# Editing a minibinder against UreF

The target was the urease accessory protein UreF from Myxococcota, possibly a single domain of it. All structures and binding effects here were computed, and none has been tested experimentally.

Target sequence: MSAVFRLLQLASPTLPVGGFSYSRGLETAVERGWVVDEAGAQSWIAGLLASNTARLDAPLALRVHRAIARGDGGEVRRWVELTQATRETAELAAESEAMGGALARWMVGLALASREEVAPVRRCHLAAFALAALRLGLDEASTLRAFVWTQLEAATAAAVKLVPLGQTDGQRILLQTGNDLEALCRTAALIQDDDIGALTLGLSLASAWHETQYSRLFRS

Starting binder: MSKKERLRELQRRREEVLERIYREVLEEDVKSVDDMYRFMAEDEENVRLQEEIHEIRKEMLRAVR

The two are predicted to dock like this:
């Protein structure tokens, strides 16, 4: 099977790769009047992709992919531990764990990996994604493309629902922001270990606001 | 205090700073997402906390070597 079809499989919206963190952060942005239309949604999505995706999550996924390819289980564990520490809130950590579990079950159910092989990555979404990409035969470049696309698609689907937008508006966001994805992949591929996670402002703001609202509602 | 505990403490404090920034954004009637990011990037306390958080993340990476 050609790499393009395996990439399409991994990037499919039917996989459990969309995150609640994007929808909940955007929900807060909509409630606060920061995002009211397609242009605002596109700016929000582009900002998250350029910061959190390109400078944190995609570089981390790439590091896990490399470590698995080298057969270095200790390195995989260290990158997973660092990734878990970068989840700035309990909610983001829980989402990463749930999505990682879903991908692990998906791989085992399709005989792409054994239960033993998914154990190191099953509690970390981007690490499970990296294993899935490797087991589908994707190289680093294709893995980055698949990862970045899934983030764009998930964020756009959330915007269509939450702002709300029309379906054509959402397709316009995919088309226009899609023009920037190769540059985002290049950023992710070139970032040095010490620069991973620097200046990731968008997702942390959205998550911080969501967790604050949730905690206040349930404390009383 | 462990590095994980220190990181969570810094993240909690950053939540308070982000809340303040958000109130400033509302008071200035800022409607652009780009202007919101500018407020965040120009706030000295937010930048300082992000830098501290980033240094702890780098220390965690070095410690596994």
């Amino acid at each position: 099977m050609s790499a393009v079809f395996r990439l399409l499989q991994l990037a499919s919206p039917t996989l459990p790769v969309g995150g609640f963190s994007y929808s909940r952060g955007l929900e807060t942005a909509v409630e606060r009047g920061w995002v009211v239309d397609e242009a605002g949604a596109q700016s929000w999505i582009a900002g998250l992709l350029a910061s959190n995706t390109a400078r944190l999550d995609a570089p981390l996924a790439l590091r896990v992919h490399r470590a698995i390819a080298r057969g270095d289980g200790g390195e995989v564990r260290r990158w997973v531990e660092l990734t878990q520490a970068t989840r700035e809130t309990a909610e983001l950590a829980a989402e990463s764990e749930a999505m990682g579990g879903a991908l692990a079950r998906w791989m085992v159910g399709l005989a792409l990996a054994s239960r033993e092989e998914v154990a190191p990555v099953r509690r970390c979404h981007l690490a499970a994604f990296a294993l899935a990409a490797l087991r589908l035969g994707l190289d680093e470049a294709s893995t980055l493309r698949a990862f970045v696309w899934t983030q764009l698609e998930a964020a756009t689907a959330a915007a269509v629902k939450l702002v709300p937008l029309g379906q054509t508006d959402g397709q316009r966001i995919l088309l226009q922001t899609g023009n920037d994805l190769e540059a985002l992949c290049r950023t992710a591929a070139l970032i040095q270990d010490d620069d991973i996670g620097a200046l990731t402002l968008g997702l942390s703001l959205a998550s911080a606001w969501h967790e604050t609202q949730y905690s206040r509602l349930f404390r009383s | 205090m462990s590095k994980k505990e220190r990181l969570r403490e810094l993240q909690r404090r950053r939540e308070e700073v982000l809340e303040r920034i958000y109130r400033e954004v509302l008071e200035e009637d800022v409607k652009s997402v780009d202007d919101m990011y500018r407020f965040m990037a120009e706030d000295e306390e937010n930048v300082r906390l992000q830098e501290e958080i980033h240094e702890i993340r780098k220390e965690m990476l070095r410690a596994v070597r």

The 65-residue binder had three helices. The first ran past the target's Ala85, Glu88 and Leu205, the second rested on its Trp34 and Trp44, and the third followed its 193–199 stretch toward Trp79 and Leu82. Each mutant was compared with the parent sequence, meaning the best design up to that point.

## 1. Y37F

The binder's Tyr37, in helix 2, lay against the target's Gly202. The effect of Y37F on binding was a probable wash. Phe37 kept that contact and reached the target's Trp44, suggesting that the hydroxyl was dispensable. The parent sequence was retained.

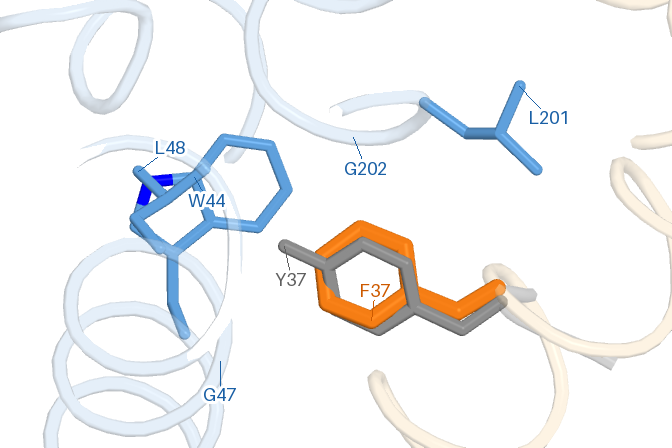
Y37F near the target's Trp44 and Gly202, with the old side chain gray, the new one orange and target residues blue. These views use one predicted model apiece and draw its polar contacts as dashes; the discussion ignores those that don't recur across predictions.

## 2. R8N, K31F, M36K and Q50E

The binder's Arg8 had no steady partner, and Lys31 grazed the target's Gly33 and Trp34. Met36 touched the target's Trp34, Trp44 and Leu205, while Gln50 touched its Leu199 and hydrogen-bonded to its Gly197 backbone.

This mutant was predicted to bind about as well as the parent sequence. Its placement was too uncertain to interpret, and the edits were dropped.

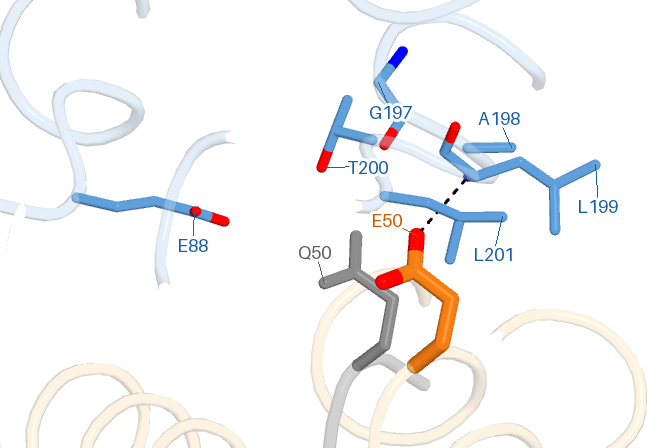
Q50E beside the target's Gly197, Leu199 and Leu201.

## 3. Q50D

Here Gln50, in binder helix 3 against the target's Gly197 and Leu199, was edited alone. Q50D was predicted to stabilize the complex.

Asp50 hydrogen-bonded to the backbone of the target's Leu199 and Leu201 and nestled against the latter. A short carboxylate is well suited to accepting bonds from a loop's backbone amides, which may explain the gain. This mutant became the parent sequence.

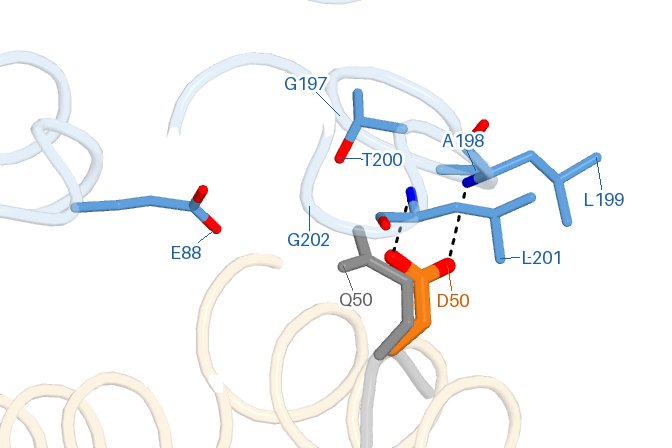
Q50D at the target's Gly197–Gly202 loop.

## 4. R14D

Arg14, in binder helix 1, formed a salt bridge with the target's Glu88 and touched its Gly202. With R14D, predicted engagement faded, and the edit was discarded.

The mutant could not be placed reliably. Plausibly, reversing the charge turned attraction to Glu88 into repulsion.

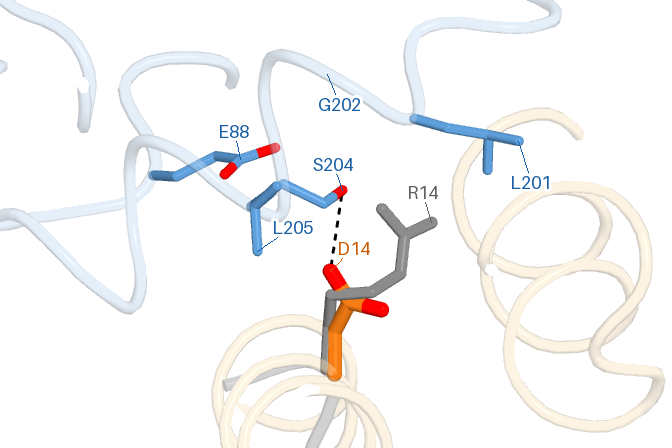
R14D near the target's Glu88 and Gly202.

## 5. L61A

Leu61, late in binder helix 3, sat against the target's Trp79, Leu82 and Asp193. After L61A, predicted affinity held.

Ala61 no longer reached Leu82, and the binder's Asp50 lost its bond to the target's Leu199. Leucine's full bulk seemed unnecessary, but the parent sequence stayed.

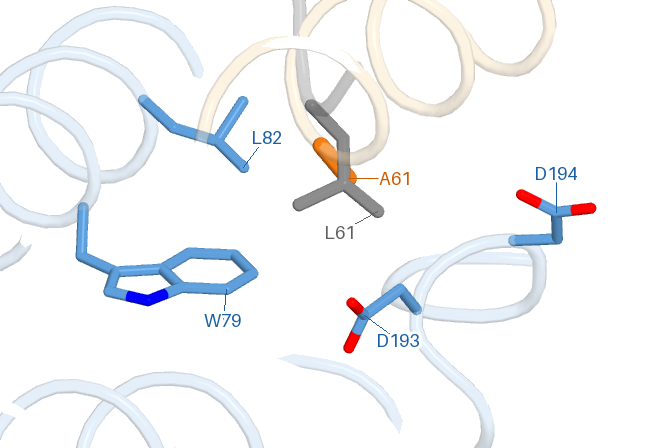
L61A facing the target's Trp79, Leu82 and Asp193.

## 6. L61V

The same Leu61, beside the target's Trp79, Leu82 and Asp193, next became valine. The probable result was a large improvement in binding.

Val61 kept these partners. The binder's Arg57 gained a hydrogen bond to the target's Ile196 backbone, and its Tyr22 reached the target's Thr28. Valine may have let the helix seat better than leucine did while filling space that alanine left empty. L61V joined Q50D in the parent sequence.

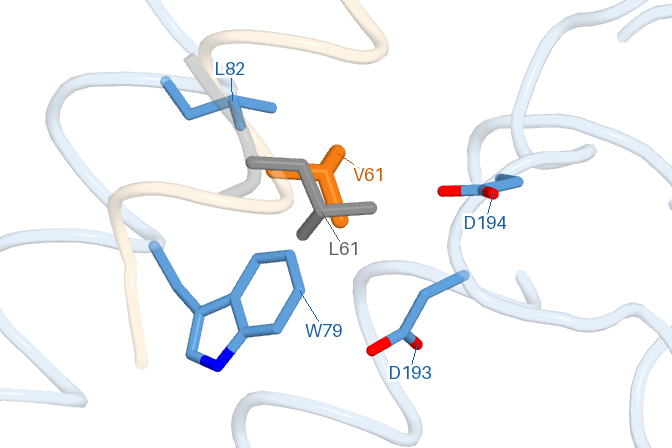
L61V facing the target's Trp79, Leu82 and Asp193.

## 7. M36F

Met36, in binder helix 2, touched the target's Trp34 and Trp44. The M36F mutant was expected to be about as good a binder as the parent sequence.

Phe36 kept Trp34 but traded Trp44 for the target's Ala206, apparently an even exchange of nonpolar surface. The edit was not kept.

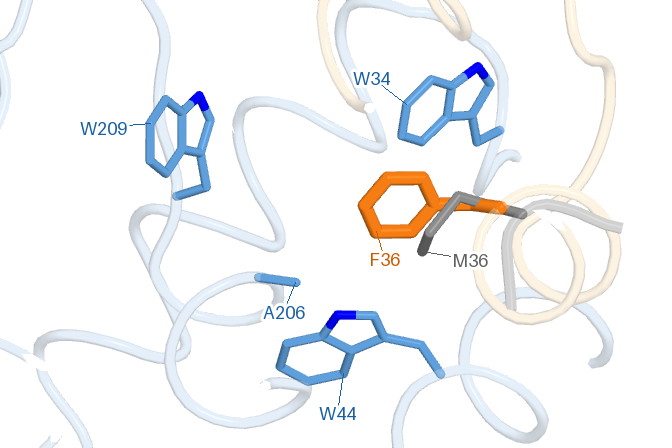
M36F among the target's Trp34, Trp44 and Ala206.

## 8. V33Q, A41V, R62K and A63K

The binder's Val33 lay against the target's Trp34 and Trp44, and Arg62 formed a salt bridge with its Asp194. Ala41 and Ala63 only brushed the target's Leu201 and Arg78, respectively. Together, the edits were predicted to destabilize the complex and were dropped.

Gln33 bonded to the Trp44 backbone but left Trp34, and Lys62 lost the salt bridge. Val41 met Leu201 more fully, while Lys63 stayed marginal. The binder's Tyr37 also lost its hold on the target's Trp44 and Gly47. No single edit could be blamed.

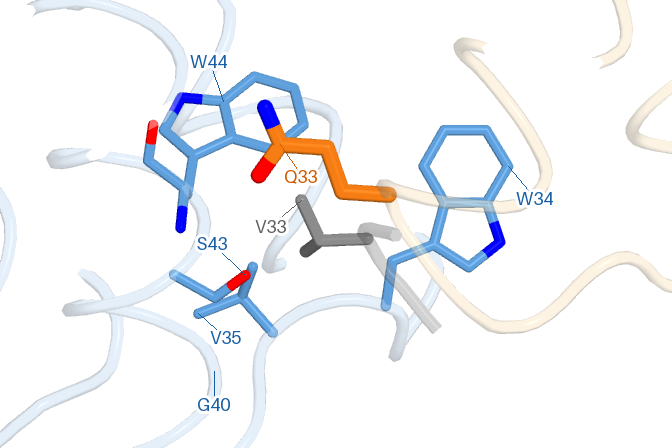
V33Q near the target's Trp34 and Trp44.

## 9. D50Q

The binder's Asp50 bonded to the target's Leu199 and Leu201 backbone. When glutamine was restored, engagement likely weakened.

Gln50 lost those bonds and merely skimmed the loop, and binder helix 1 shed contacts too. This supported the idea that the loop favored a short carboxylate over a longer amide. Asp50 stayed.

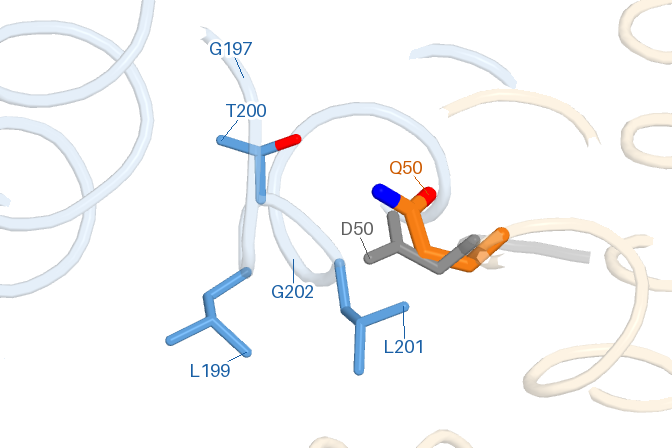
D50Q beside the target's Gly197, Leu199 and Leu201.

## 10. K58N

Lys58, in binder helix 3, rested against the target's Asp194. As a result of K58N, predicted affinity decreased, so lysine was retained.

Asn58 still touched Asp194, leaving no obvious local explanation. Losing a positive charge beside an acidic patch may have mattered, as may contacts lost along binder helix 1.

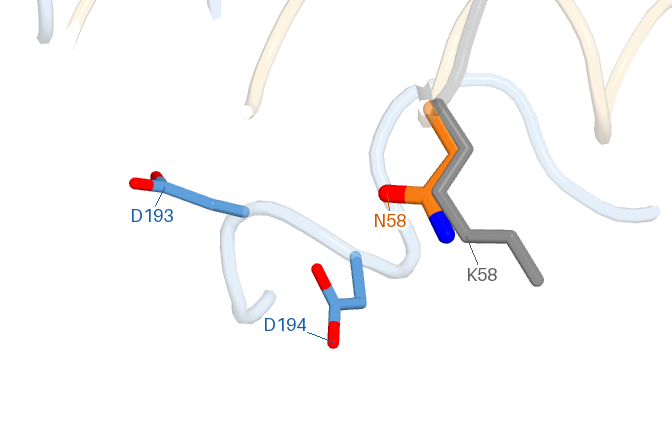
K58N beside the target's Asp193 and Asp194.

## 11. Q11E

Gln11, in binder helix 1, hydrogen-bonded to the target's Ala85 backbone. Q11E was a probable impairment to binding and was set aside.

Glu11 lost that bond and sat close to the target's Glu88. Glutamate cannot donate to a backbone carbonyl as glutamine can, and the like charges probably added a penalty.

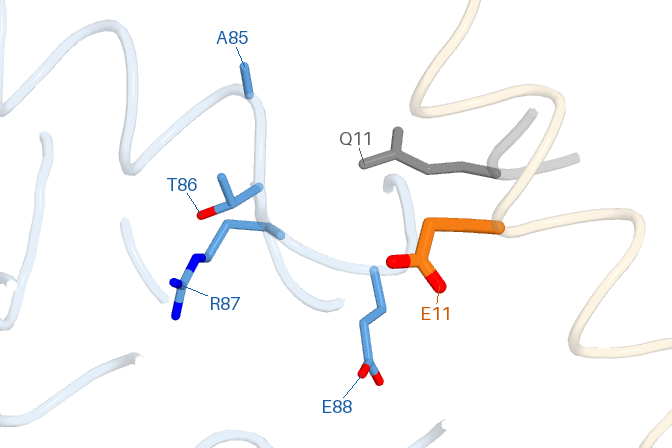
Q11E near the target's Ala85 and Glu88.

## 12. V30I, M36F, Y37F and V64I

The binder's Val30, in a loop, bonded through its backbone to the target's Trp34, and Met36 touched both Trp34 and Trp44. Tyr37 now bonded to the target's Trp44 backbone and touched its Gly47 and Leu203. Val64 lay against the target's Arg78 and Trp79, with a backbone bond to the arginine.

This mutant was predicted to be a better binder and became the parent sequence. Ile30 and Ile64 preserved the backbone bonds, and Ile64 also reached the target's Leu82. Phe36 added the target's Ala206 while keeping both tryptophans, and Phe37 exchanged its hydrogen bond for nonpolar contact with Trp44.

Fuller hydrophobic packing was a plausible cause. Each phenylalanine had made little difference alone, and the isoleucines were never tried separately, so the credit belonged to the set.

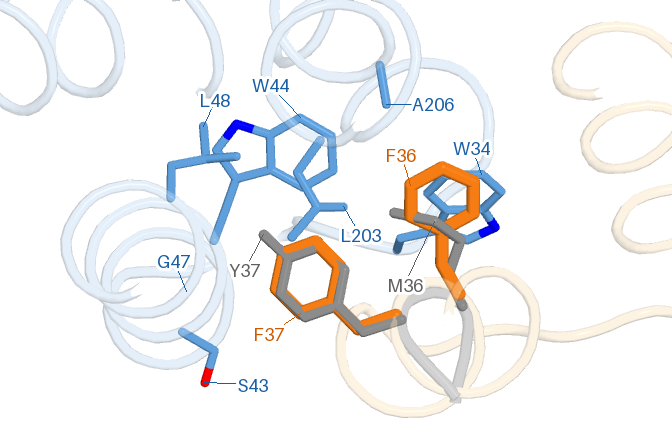
Y37F and M36F among the target's Trp34, Trp44, Gly47, Leu203 and Ala206.

## 13. L18T, V47L, D50H and H54K

The binder's Leu18 touched the target's Leu205. Val47 grazed the target's Leu201, whose backbone bonded to Asp50. His54 bonded to the target's Asp194 backbone and touched its Asp195 and Ala198. The edits were predicted to destabilize the complex severely and were rejected.

The binder shifted, leaving Thr18 and Leu47 without steady partners. His50 kept the Leu201 bond, but Lys54 retained only Ala198. Lost anchors on separate helices may have compounded one another.

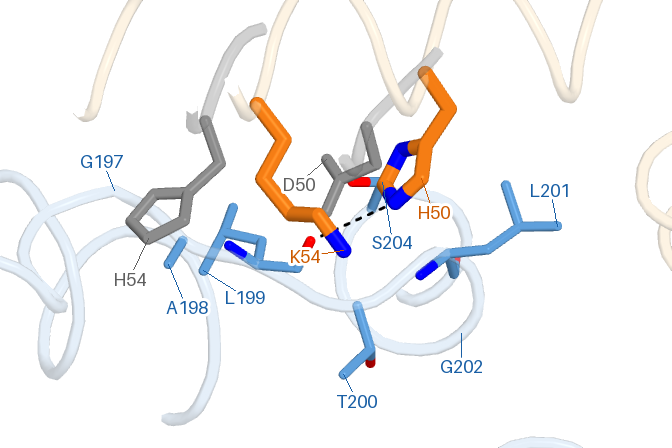
D50H and H54K along the target's Gly197–Gly202 loop.

## 14. R57I

Arg57, in binder helix 3, touched the target's Thr86 and bonded to its Ile196 and Gly197 backbone. With R57I, engagement likely remained steady.

Ile57 kept only Thr86. New contacts elsewhere, including the binder's His54 with the target's Gly197, may have compensated for the lost bonds. The parent sequence was unchanged.

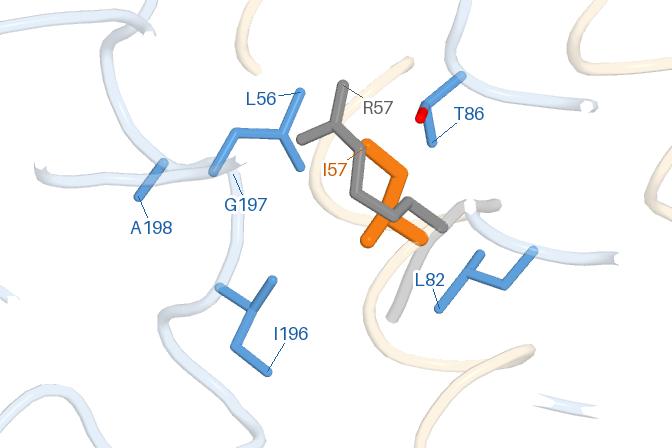
R57I near the target's Thr86, Ile196 and Gly197.

## 15. V33L

Val33, in binder helix 2, fitted against the target's Trp34, Ser43 and Trp44. V33L lowered predicted affinity and was not adopted.

Leu33 lost Ser43, while the binder's Tyr22 and Phe36 parted from Trp34 and Trp44, respectively. The longer side chain may have crowded this aromatic cluster.

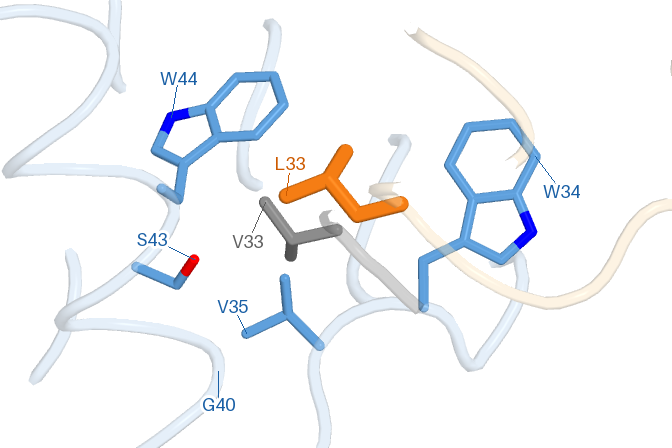
V33L among the target's Trp34, Ser43 and Trp44.

## 16. N46F

Asn46, in binder helix 3, hydrogen-bonded to the target's Leu201 backbone. N46F was a probable large impairment to binding and was discarded.

Phe46 found no steady partner, and binder helix 1 lost contacts with the target's Glu88, Thr89 and Gly202. A ring unable to replace the hydrogen bond may have unsettled the wider interface.

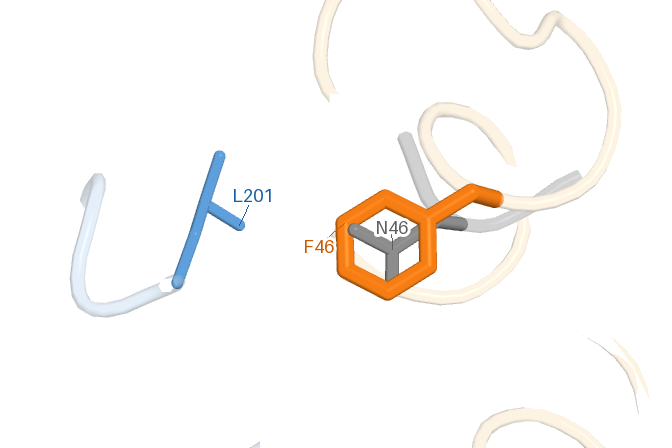
N46F beside the target's Leu201.

## The resulting design

Mutant 12 was the best overall, carrying V30I, M36F, Y37F, Q50D, L61V and V64I. It was predicted to bind far better than the starting design, with a confidently modeled interface.

Final binder: MSKKERLRELQRRREEVLERIYREVLEEDIKSVDDFFRFMAEDEENVRLDEEIHEIRKEMVRAIR

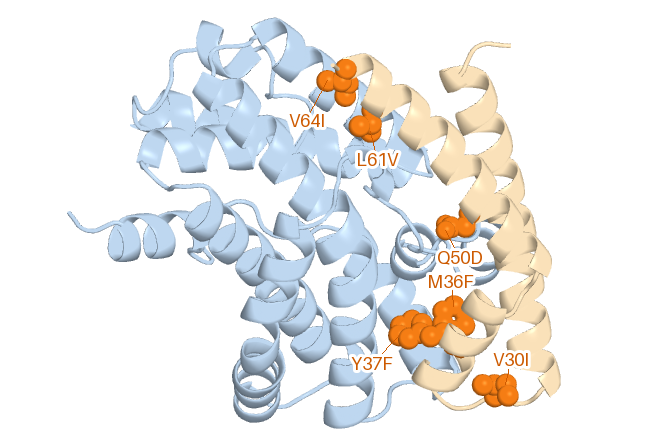
The final complex, with the target pale blue, the binder pale orange and the edited side chains as orange spheres.

## What the target wants

The predictions favored short polar side chains, the binder's Asn46 and Asp50, bonding to the target's backbone around Leu201. They favored compact hydrophobic ones at binder positions 61 and 33: valine against the target's Trp79 and Leu82, and valine between its Trp34 and Trp44. Larger nonpolar residues at binder positions 30, 36, 37 and 64 helped as a group.

Near the target's acidic Glu88 and Asp194, the models preferred the binder's Gln11, Arg14 and Lys58. Its Leu18 and His54 looked worth keeping, though neither was edited alone, whereas position 57 tolerated losing its hydrogen bonds.

The predictions argued against acidic side chains facing the target's Glu88, leucine in place of either valine, a bulky ring at binder position 46 and glutamine at 50.